Target, a cyclase/dehydrase from Exiguobacterium (possibly a single domain of it): MNRFYSETKVPATKDQAWFFLSDAKALTGMTTFPKVQTIGDTRTYAGNTIQLKVGVPPFFVKWDSIIPMVGKDAFVDVGVKVPFPFSAWCHTHRVEERPDGVYMIDDLIYKSYLPKVLVDLFILKPMFQQRKQAILHHFSS

Starting design, an 84-residue minibinder: DDDDDDDDEAGFTPSQLIKFRKAKFRLKFVLEEGGLEAKNKRNLIRYIIGYIMKNYGSAVWAAASRLRDNLLAEVDADDADDDN

Predicted complex (target, then binder):
């Protein structure tokens, strides 16, 4: 079991942060490399399949996940079709209100065909750093 | 433990075999490691098996149904222990 954890303190209320997560299109629309295209319904509700194409034109791979639960402060997406190097993907999205502010949390449990150190350094860290910057940009506008 | 399901897969195309085994692996991984509450595990099982049945062809339906039933029984057994 491999774990990757990222948190972002946001200048927003808990409700604003939670609303941002209500549709995957908002965050995926902010990424520029690799390019992310959405297919179909991108709303965050239990039972939805989130369908993405990820890559650089004309070369895209599918990334499909299912949302098994949407709770008060968290939801989970589980990969049903995931690109190499991933073989399993379970991503918990959570919003926490702490004494010093509101945090958006990404808690990933995964398996991969490559060693954890390489996947974290070359794939996940850059990916979640871009996600963090997109989130901060959104709330600073 | 004679829970090898190769017989369940006898009618699969090579593509169906690969897809089904990958989906089964991913589902079991998340059920074991994902830290989900029992009700959310049941939902995950139902949604993933539904995805398999919808997208992998009718040849997988019997195997997918048995996998669903087996996994739900495991979750129910674990949940009963926790409620005691």
């Amino acid at each position: 079991m491999n774990r990757f954890y990222s948190e972002t303190k946001v200048p927003a209320t808990k409700d604003q942060a939670w609303f941002f997560l209500s549709d995957a299109k908002a965050l995926t629309g902010m990424t520029t490399f690799p390019k992310v295209q959405t297919i179909g319904d991108t709303r965050t509700y239990a039972g939805n399949t989130i369908q993405l194409k990820v890559g650089v034109p004309p070369f895209f791979v599918k990334w499909d996940s299912i949302i098994p639960m949407v709770g008060k402060d968290a939801f989970v997406d589980v990969g049903v079709k995931v690109p190499f190097p991933f073989s399993a993907w379970c991503h918990t999205h959570r919003v926490e209100e702490r004494p010093d502010g509101v945090y958006m949390i990404d808690d990933l449990i995964y398996k991969s065909y490559l060693p954890k150190v390489l996947v974290d350094l070359f794939i996940l860290k850059p990916m979640f750093q871009q996600r963090k910057q997109a989130i901060l940009h959104h709330f600073s506008s | 433990d004679d829970d090898d399901d190769d017989d369940d897969e006898a009618g699969f195309t090579p593509s169906q075999l690969i897809k089904f085994r990958k989906a089964k692996f991913r589902l079991k991984f998340v059920l074991e490691e994902g830290g989900l509450e029992a009700k959310n595990k049941r939902n995950l099982i139902r949604y993933i098996i539904g995805y398999i049945m919808k997208n992998y062809g009718s040849a997988v339906w019997a195997a997918a149904s048995r996998l669903r039933d087996n996994l739900l029984a495991e979750v129910d057994a674990d949940d009963a222990d926790d409620d005691n």

The site lay mostly on the target's β-strands. It offered hydrophobic side chains, including I66, V76, V78, V80, A88 and I109, along with the loop residues M1, P68 and M69 and the charged D64 and K111. All structures and binding outcomes described here were predicted by computer, and none was measured.

The binder met this surface with two helices. From helix 2, F25 lay against target S87 and K111, and R26 hydrogen-bonded to the backbone of target V80 and S87. Binder F29 sat among target M1, A88, I109, Y110 and K111, while V30 met target V78 and C90, and E33 met target M1. In the connecting loop, binder L36 touched target V76. Helix 3 laid N40, L44, Y47, I48 and Y51 across the surface around target I66, P68, M69 and V80. Each trial was compared with the best design so far, called the reference, which at first was the starting design.

Trial 1 made the substitutions L44K and Y47Q in helix 3 and gave a large predicted loss. In the reference, binder L44 rested on target P68 and V78, and the Y47 ring covered target A46, G47, I66 and P68. The variant could not be placed reliably, so its contacts were unknown. Burying a charge and an amide against this nonpolar patch was probably costly, since both would give up water without finding good partners.

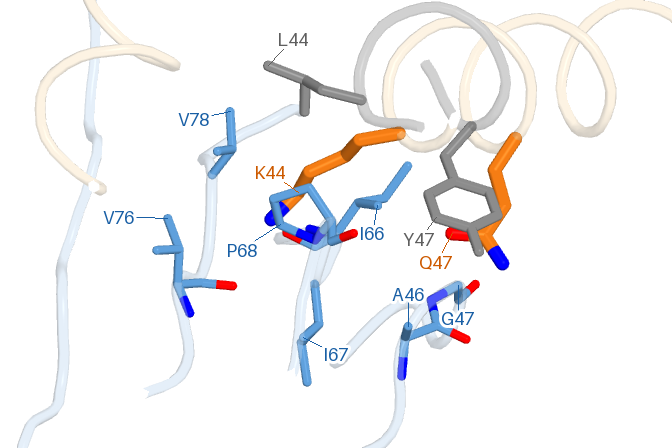
Y47Q and L44K laid onto the reference pose near target I66, P68 and V78, with old side chains gray, new ones orange and target residues blue. Throughout, dashed lines are the polar contacts of just the one model drawn; some don't hold up in repeat predictions, and the text doesn't count them.

Trial 2 paired N40I with Y47N, and the predicted loss was again large. Binder N40, early in helix 3, had touched target M69, but the variant had no dependable position on the target. Asparagine is much shorter and more polar than tyrosine, and likely could not cover the surface around target I66 and P68. The effect of N40I could not be separated from this.

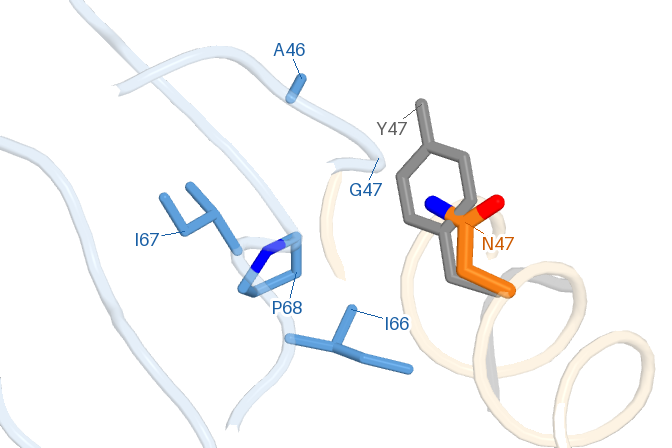
Y47N laid onto the reference pose beside target A46, G47, I66 and P68.

In trial 3, F25H and Y47N produced a large predicted loss. Histidine put a smaller, more polar ring where binder F25 had met target S87 and K111, and once more the binding arrangement was uncertain. Every variant so far had replaced binder Y47 with an amide side chain. That pattern suggested a need for hydrophobic bulk there, although Y47 had not been changed alone.

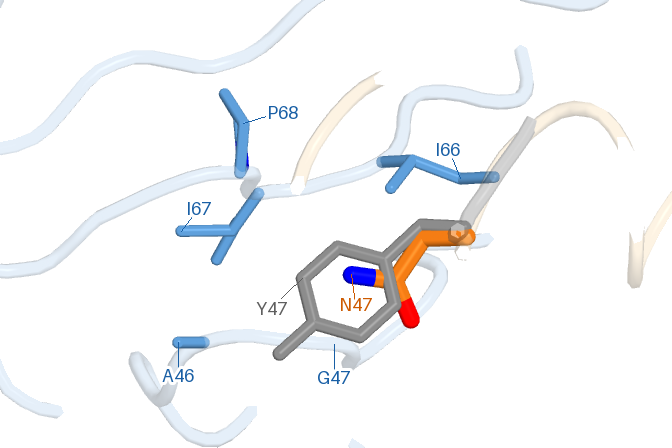
Y47N on the reference pose, with target A46, G47, I66, I67 and P68.

Trial 4 changed helix 2 with F25M and R26H, and the result was a predicted loss. Binder M25 kept no steady hold on the target. Binder H26 hydrogen-bonded to the backbone of target G79 and W89 and lay against G79 and A88, replacing arginine's bonds to target V80 and S87. The new contacts apparently did not make up for the missing aromatic ring, the missing reach of arginine, or both.

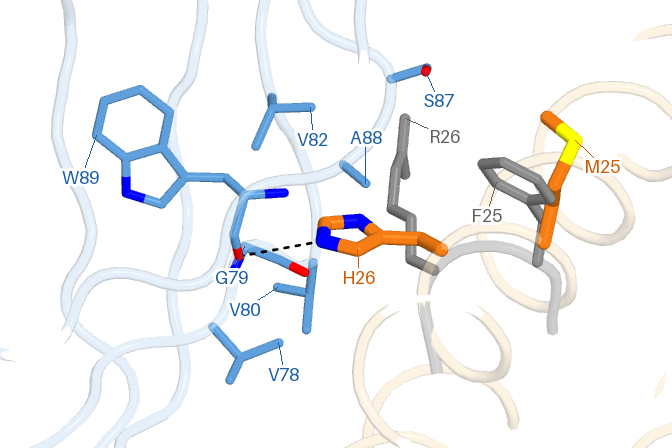
R26H and F25M near target G79, V80, S87, A88 and W89.

Trial 5, with F29Y and L44V, also brought a predicted loss. Binder Y29 kept most of phenylalanine's neighbors, though not target M1, and hydrogen-bonded to the backbone of target N2 and Y110. The shorter V44 still reached target P68 but no longer V78. Elsewhere, binder N43 gained packing and a backbone hydrogen bond with target P68, and binder F25 left target S87. Added hydrogen bonds need not improve an interface, because they replace bonds to water, and here they may have been outweighed by lost hydrophobic contact.

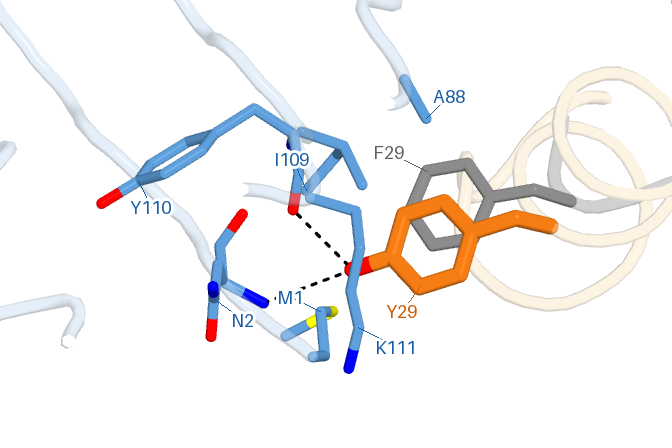
F29Y among target M1, N2, A88, I109, Y110 and K111.

Trial 6 combined G34I in helix 2 with I48M in helix 3, for a predicted loss. Binder G34 had only grazed target C90 and I109, whereas isoleucine pressed against both. Binder M48 met target I66 and V80 as I48 had, and binder E33 lost contact with target M1. The contacts gave no clear cause. Bulk at position 34 may have nudged helix 2, or flexible methionine may have fitted less well.

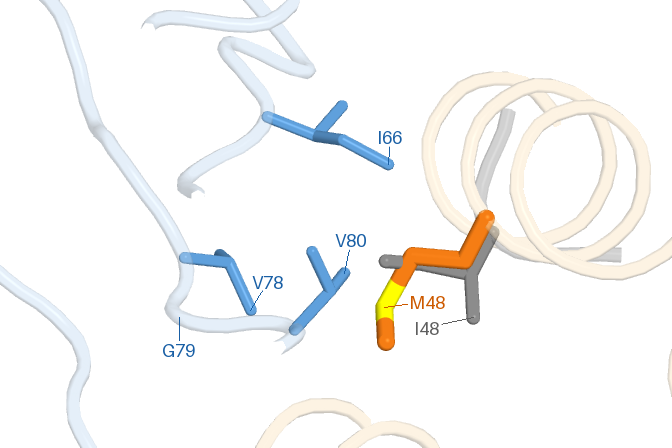
I48M beside target I66, V78 and V80.

In trial 7, R26T and I48N led to a large predicted loss. No trustworthy complex emerged. Threonine was probably too short to reproduce the bonds from binder R26 to the backbone of target V80 and S87, and asparagine placed a polar group where binder I48 had faced target I66 and V80. Either change could have unsettled its helix's contact.

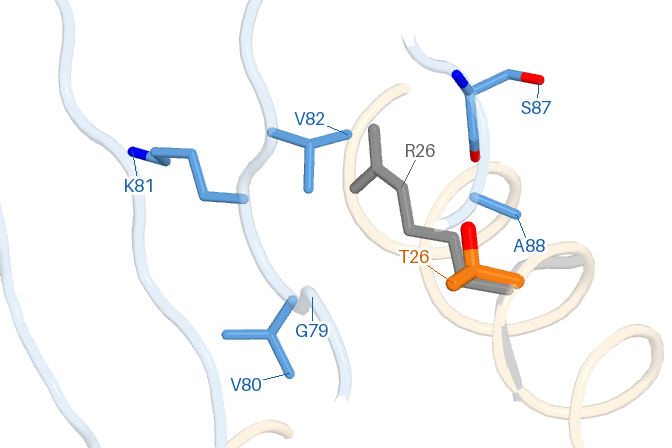
R26T laid onto the reference pose near target V80, V82, S87 and A88.

Trial 8 introduced Y47L and Y51F and came out as a predicted loss. Binder L47 retained target G47, I66 and P68 but fell short of A46. Binder F51 stayed against target I66 and V80 but, lacking a hydroxyl, lost the hydrogen bond to target D64. Hydrophobic replacements thus preserved a recognizable interface, yet the breadth of the ring at 47, the hydroxyl at 51, or both seemed to matter.

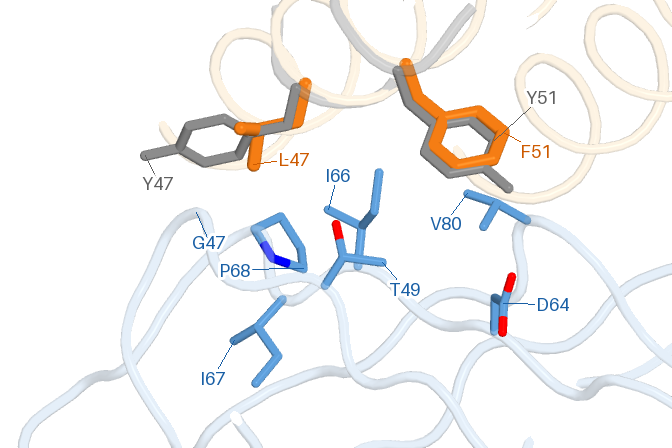
Y47L and Y51F with target G47, D64, I66, P68 and V80.

Trial 9 made N40H and S65D and yielded a predicted gain. Binder H40 lay against target M69, as asparagine had. Binder position 65, in helix 4, had no steady target contact before or after, and binder I48 lost its contact with target I66. These contacts did not explain the gain. The histidine ring may have suited the methionine better, or aspartate may have acted through the binder's own fold. Both substitutions were carried forward in the new reference.

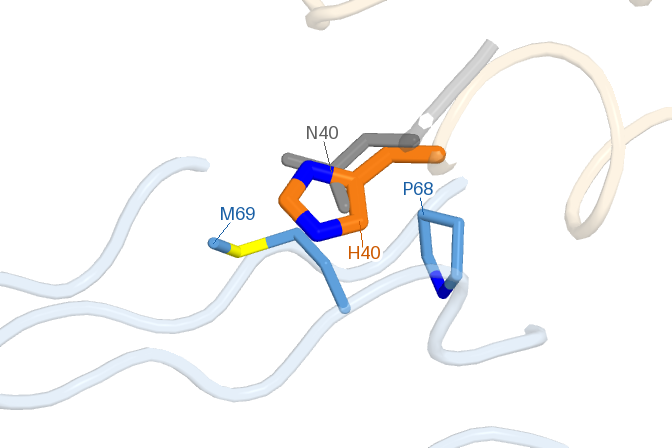
N40H next to target P68 and M69.

With F29S and Y51K, trial 10 showed a large predicted loss. In the reference, binder F29 filled the patch around target A88 and I109, while binder Y51 lay over target T49, D64, I66 and V80 and hydrogen-bonded to D64. The variant found no reliable placement, plausibly because each helix had lost an aromatic anchor. Lysine could in principle pair with target D64, but that possibility did not rescue the design.

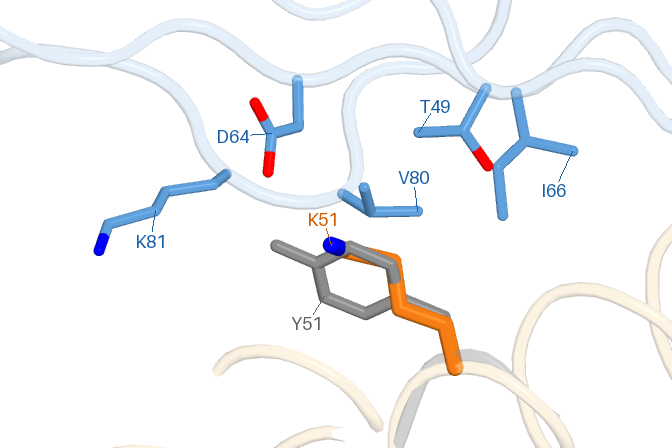
Y51K laid onto the reference pose near target T49, D64, I66 and V80.

Trial 11 brought in G34S and I48V, and the outcome was a predicted gain. Binder S34 only brushed target C90 and I109, and V48 kept the contact with target V80. Binder R26 settled against target S87 and A88 while losing its backbone bond to S87, and binder F25 also left S87. The cause was not evident from these shifts. Together with trials 6 and 7, the result suggested that compact side chains suited these positions, provided 48 stayed nonpolar. Both substitutions joined N40H and S65D in the reference.

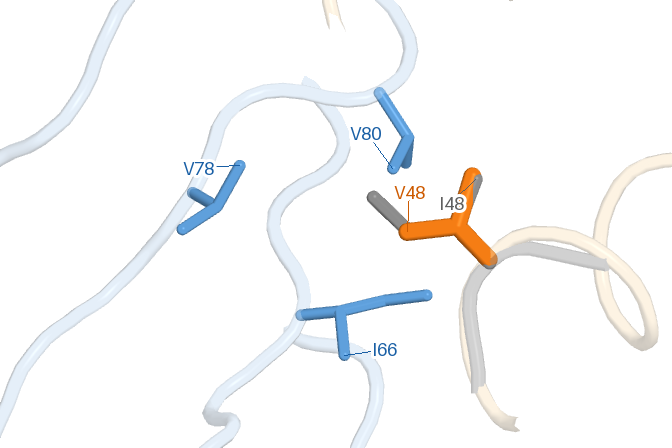
I48V facing target I66, V78 and V80.

Trial 12, E9I with M53K, left predicted binding essentially unchanged. Neither binder position 9 in helix 1 nor position 53 in helix 3 engaged the target steadily, before or after, although binder F25 regained target S87. Sharp changes in chemistry were presumably tolerated because they lay outside the interface. The reference stayed as it was.

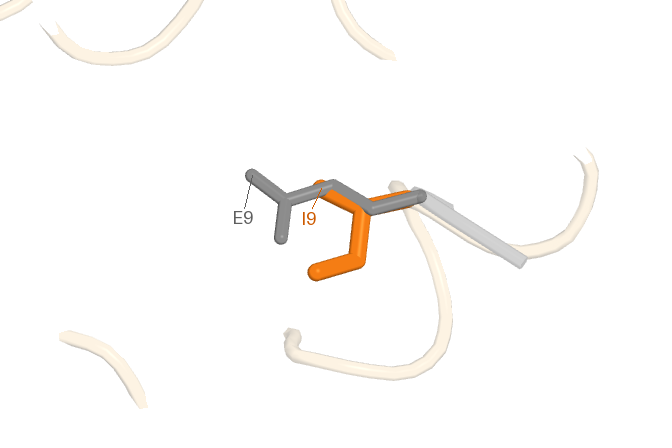
E9I, with no target residue close enough to be drawn.

Trial 13 tested E33Y and H40W, with no appreciable predicted gain or loss. Binder Y33 touched target M1 as glutamate had, and W40 spread from target M69 onto V70, G71, F75 and V76. Binder F25 regained target S87, while binder R26 exchanged its packing against target S87 and A88 for contact with V82 and a backbone bond to S87. The wider footprint brought no net benefit, for reasons the contacts did not reveal, and neither substitution was kept.

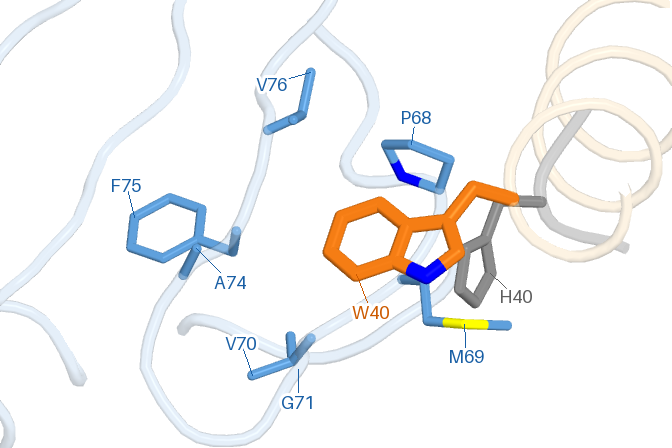
H40W near target M69, V70, G71, F75 and V76.

In trial 14, F29N and V30L resulted in a large predicted loss. Binder N29 merely skimmed target M1 and K111, giving up A88, I109 and Y110. Binder L30 kept target C90 but traded V78 for M1. Binder F25 lost target K111, and binder V48 lost target V80. New hydrogen bonds from binder R26, E33 and N43 to the target backbone did not compensate. As in trial 10, removing the F29 ring was a likely cause, though the accompanying substitution may have contributed.

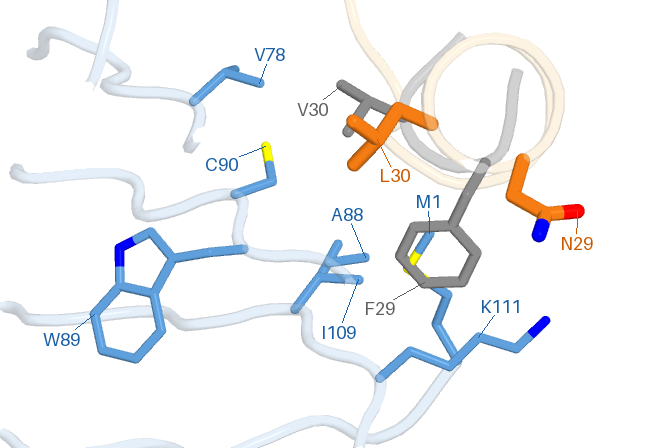
F29N and V30L among target M1, V78, A88, C90, I109 and K111.

Trial 15 reversed two charges on helix 2 with K22E and E33R, giving a predicted loss. Binder position 22 still only grazed target Y113, and R33 still met target M1. Binder R26 added packing against target V80 and swapped its packing against S87 for a backbone bond. Such small differences left the loss unexplained, although altered electrostatics was a possibility.

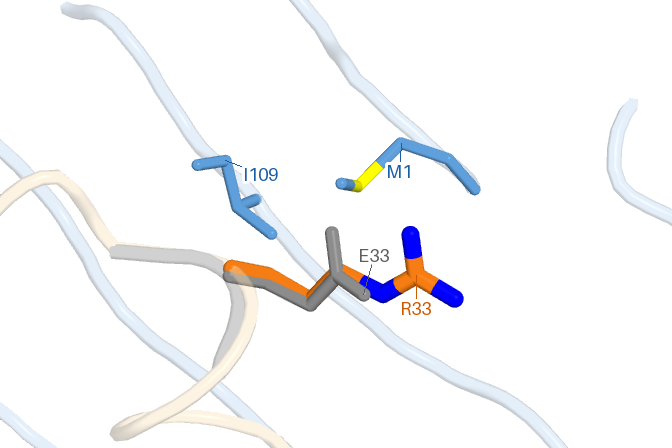
E33R beside target M1 and I109.

Trial 16 joined K22F to L44V, and a predicted loss followed. Binder F22 remained marginal to target Y113. As in trial 5, binder V44 held target P68 but lost V78, while binder N43 gained packing and a backbone bond with P68. Target I66 gained contact with binder V48 and lost it with binder Y51. The repeated pattern suggested that leucine's reach to target V78 mattered, although L44V was never tried alone.

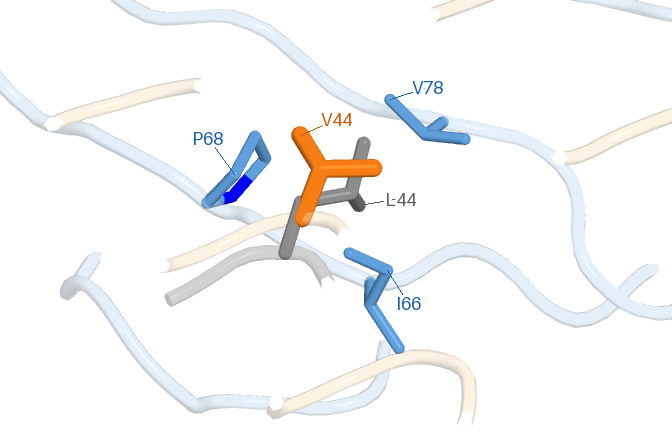
L44V with target I66, P68 and V78.

The best design overall came from trial 11 and carried G34S, N40H, I48V and S65D. It showed a large predicted gain over the start, and its interface was modelled with confidence.

Final design: DDDDDDDDEAGFTPSQLIKFRKAKFRLKFVLEESGLEAKHKRNLIRYVIGYIMKNYGSAVWAAADRLRDNLLAEVDADDADDDN

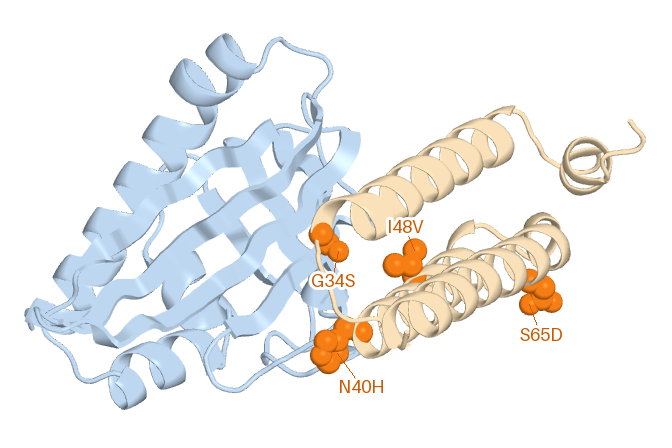
The whole final complex, with the target pale blue, the binder pale orange and side chains that differ from the start as orange spheres.

Against this target, the predictions favored a mostly hydrophobic face on binder helices 2 and 3, with a few well-placed polar groups. On helix 2, they favored phenylalanine at 29 for the patch around target A88 and I109, phenylalanine at 25 beside target K111, arginine at 26 to reach the backbone of target V80, and valine at 30 against target V78 and C90. On helix 3, they favored leucine at 44 to span target P68 and V78, tyrosine at 47 over target I66 and P68, a compact nonpolar residue at 48 against target V80, and tyrosine at 51 to bond with target D64. Binder S34, H40 and D65 also belonged to the favored design, but substitutions always came in pairs, so each individual preference remained an inference.

The predictions most disfavored variants with small polar or charged residues at binder positions 29, 44, 47, 48 and 51. They also went against variants that shortened L44, enlarged 34 alongside I48M, or reversed the charges at 22 and 33. Overall, they favored preserving the central hydrophobic packing over trading it for extra hydrogen bonds.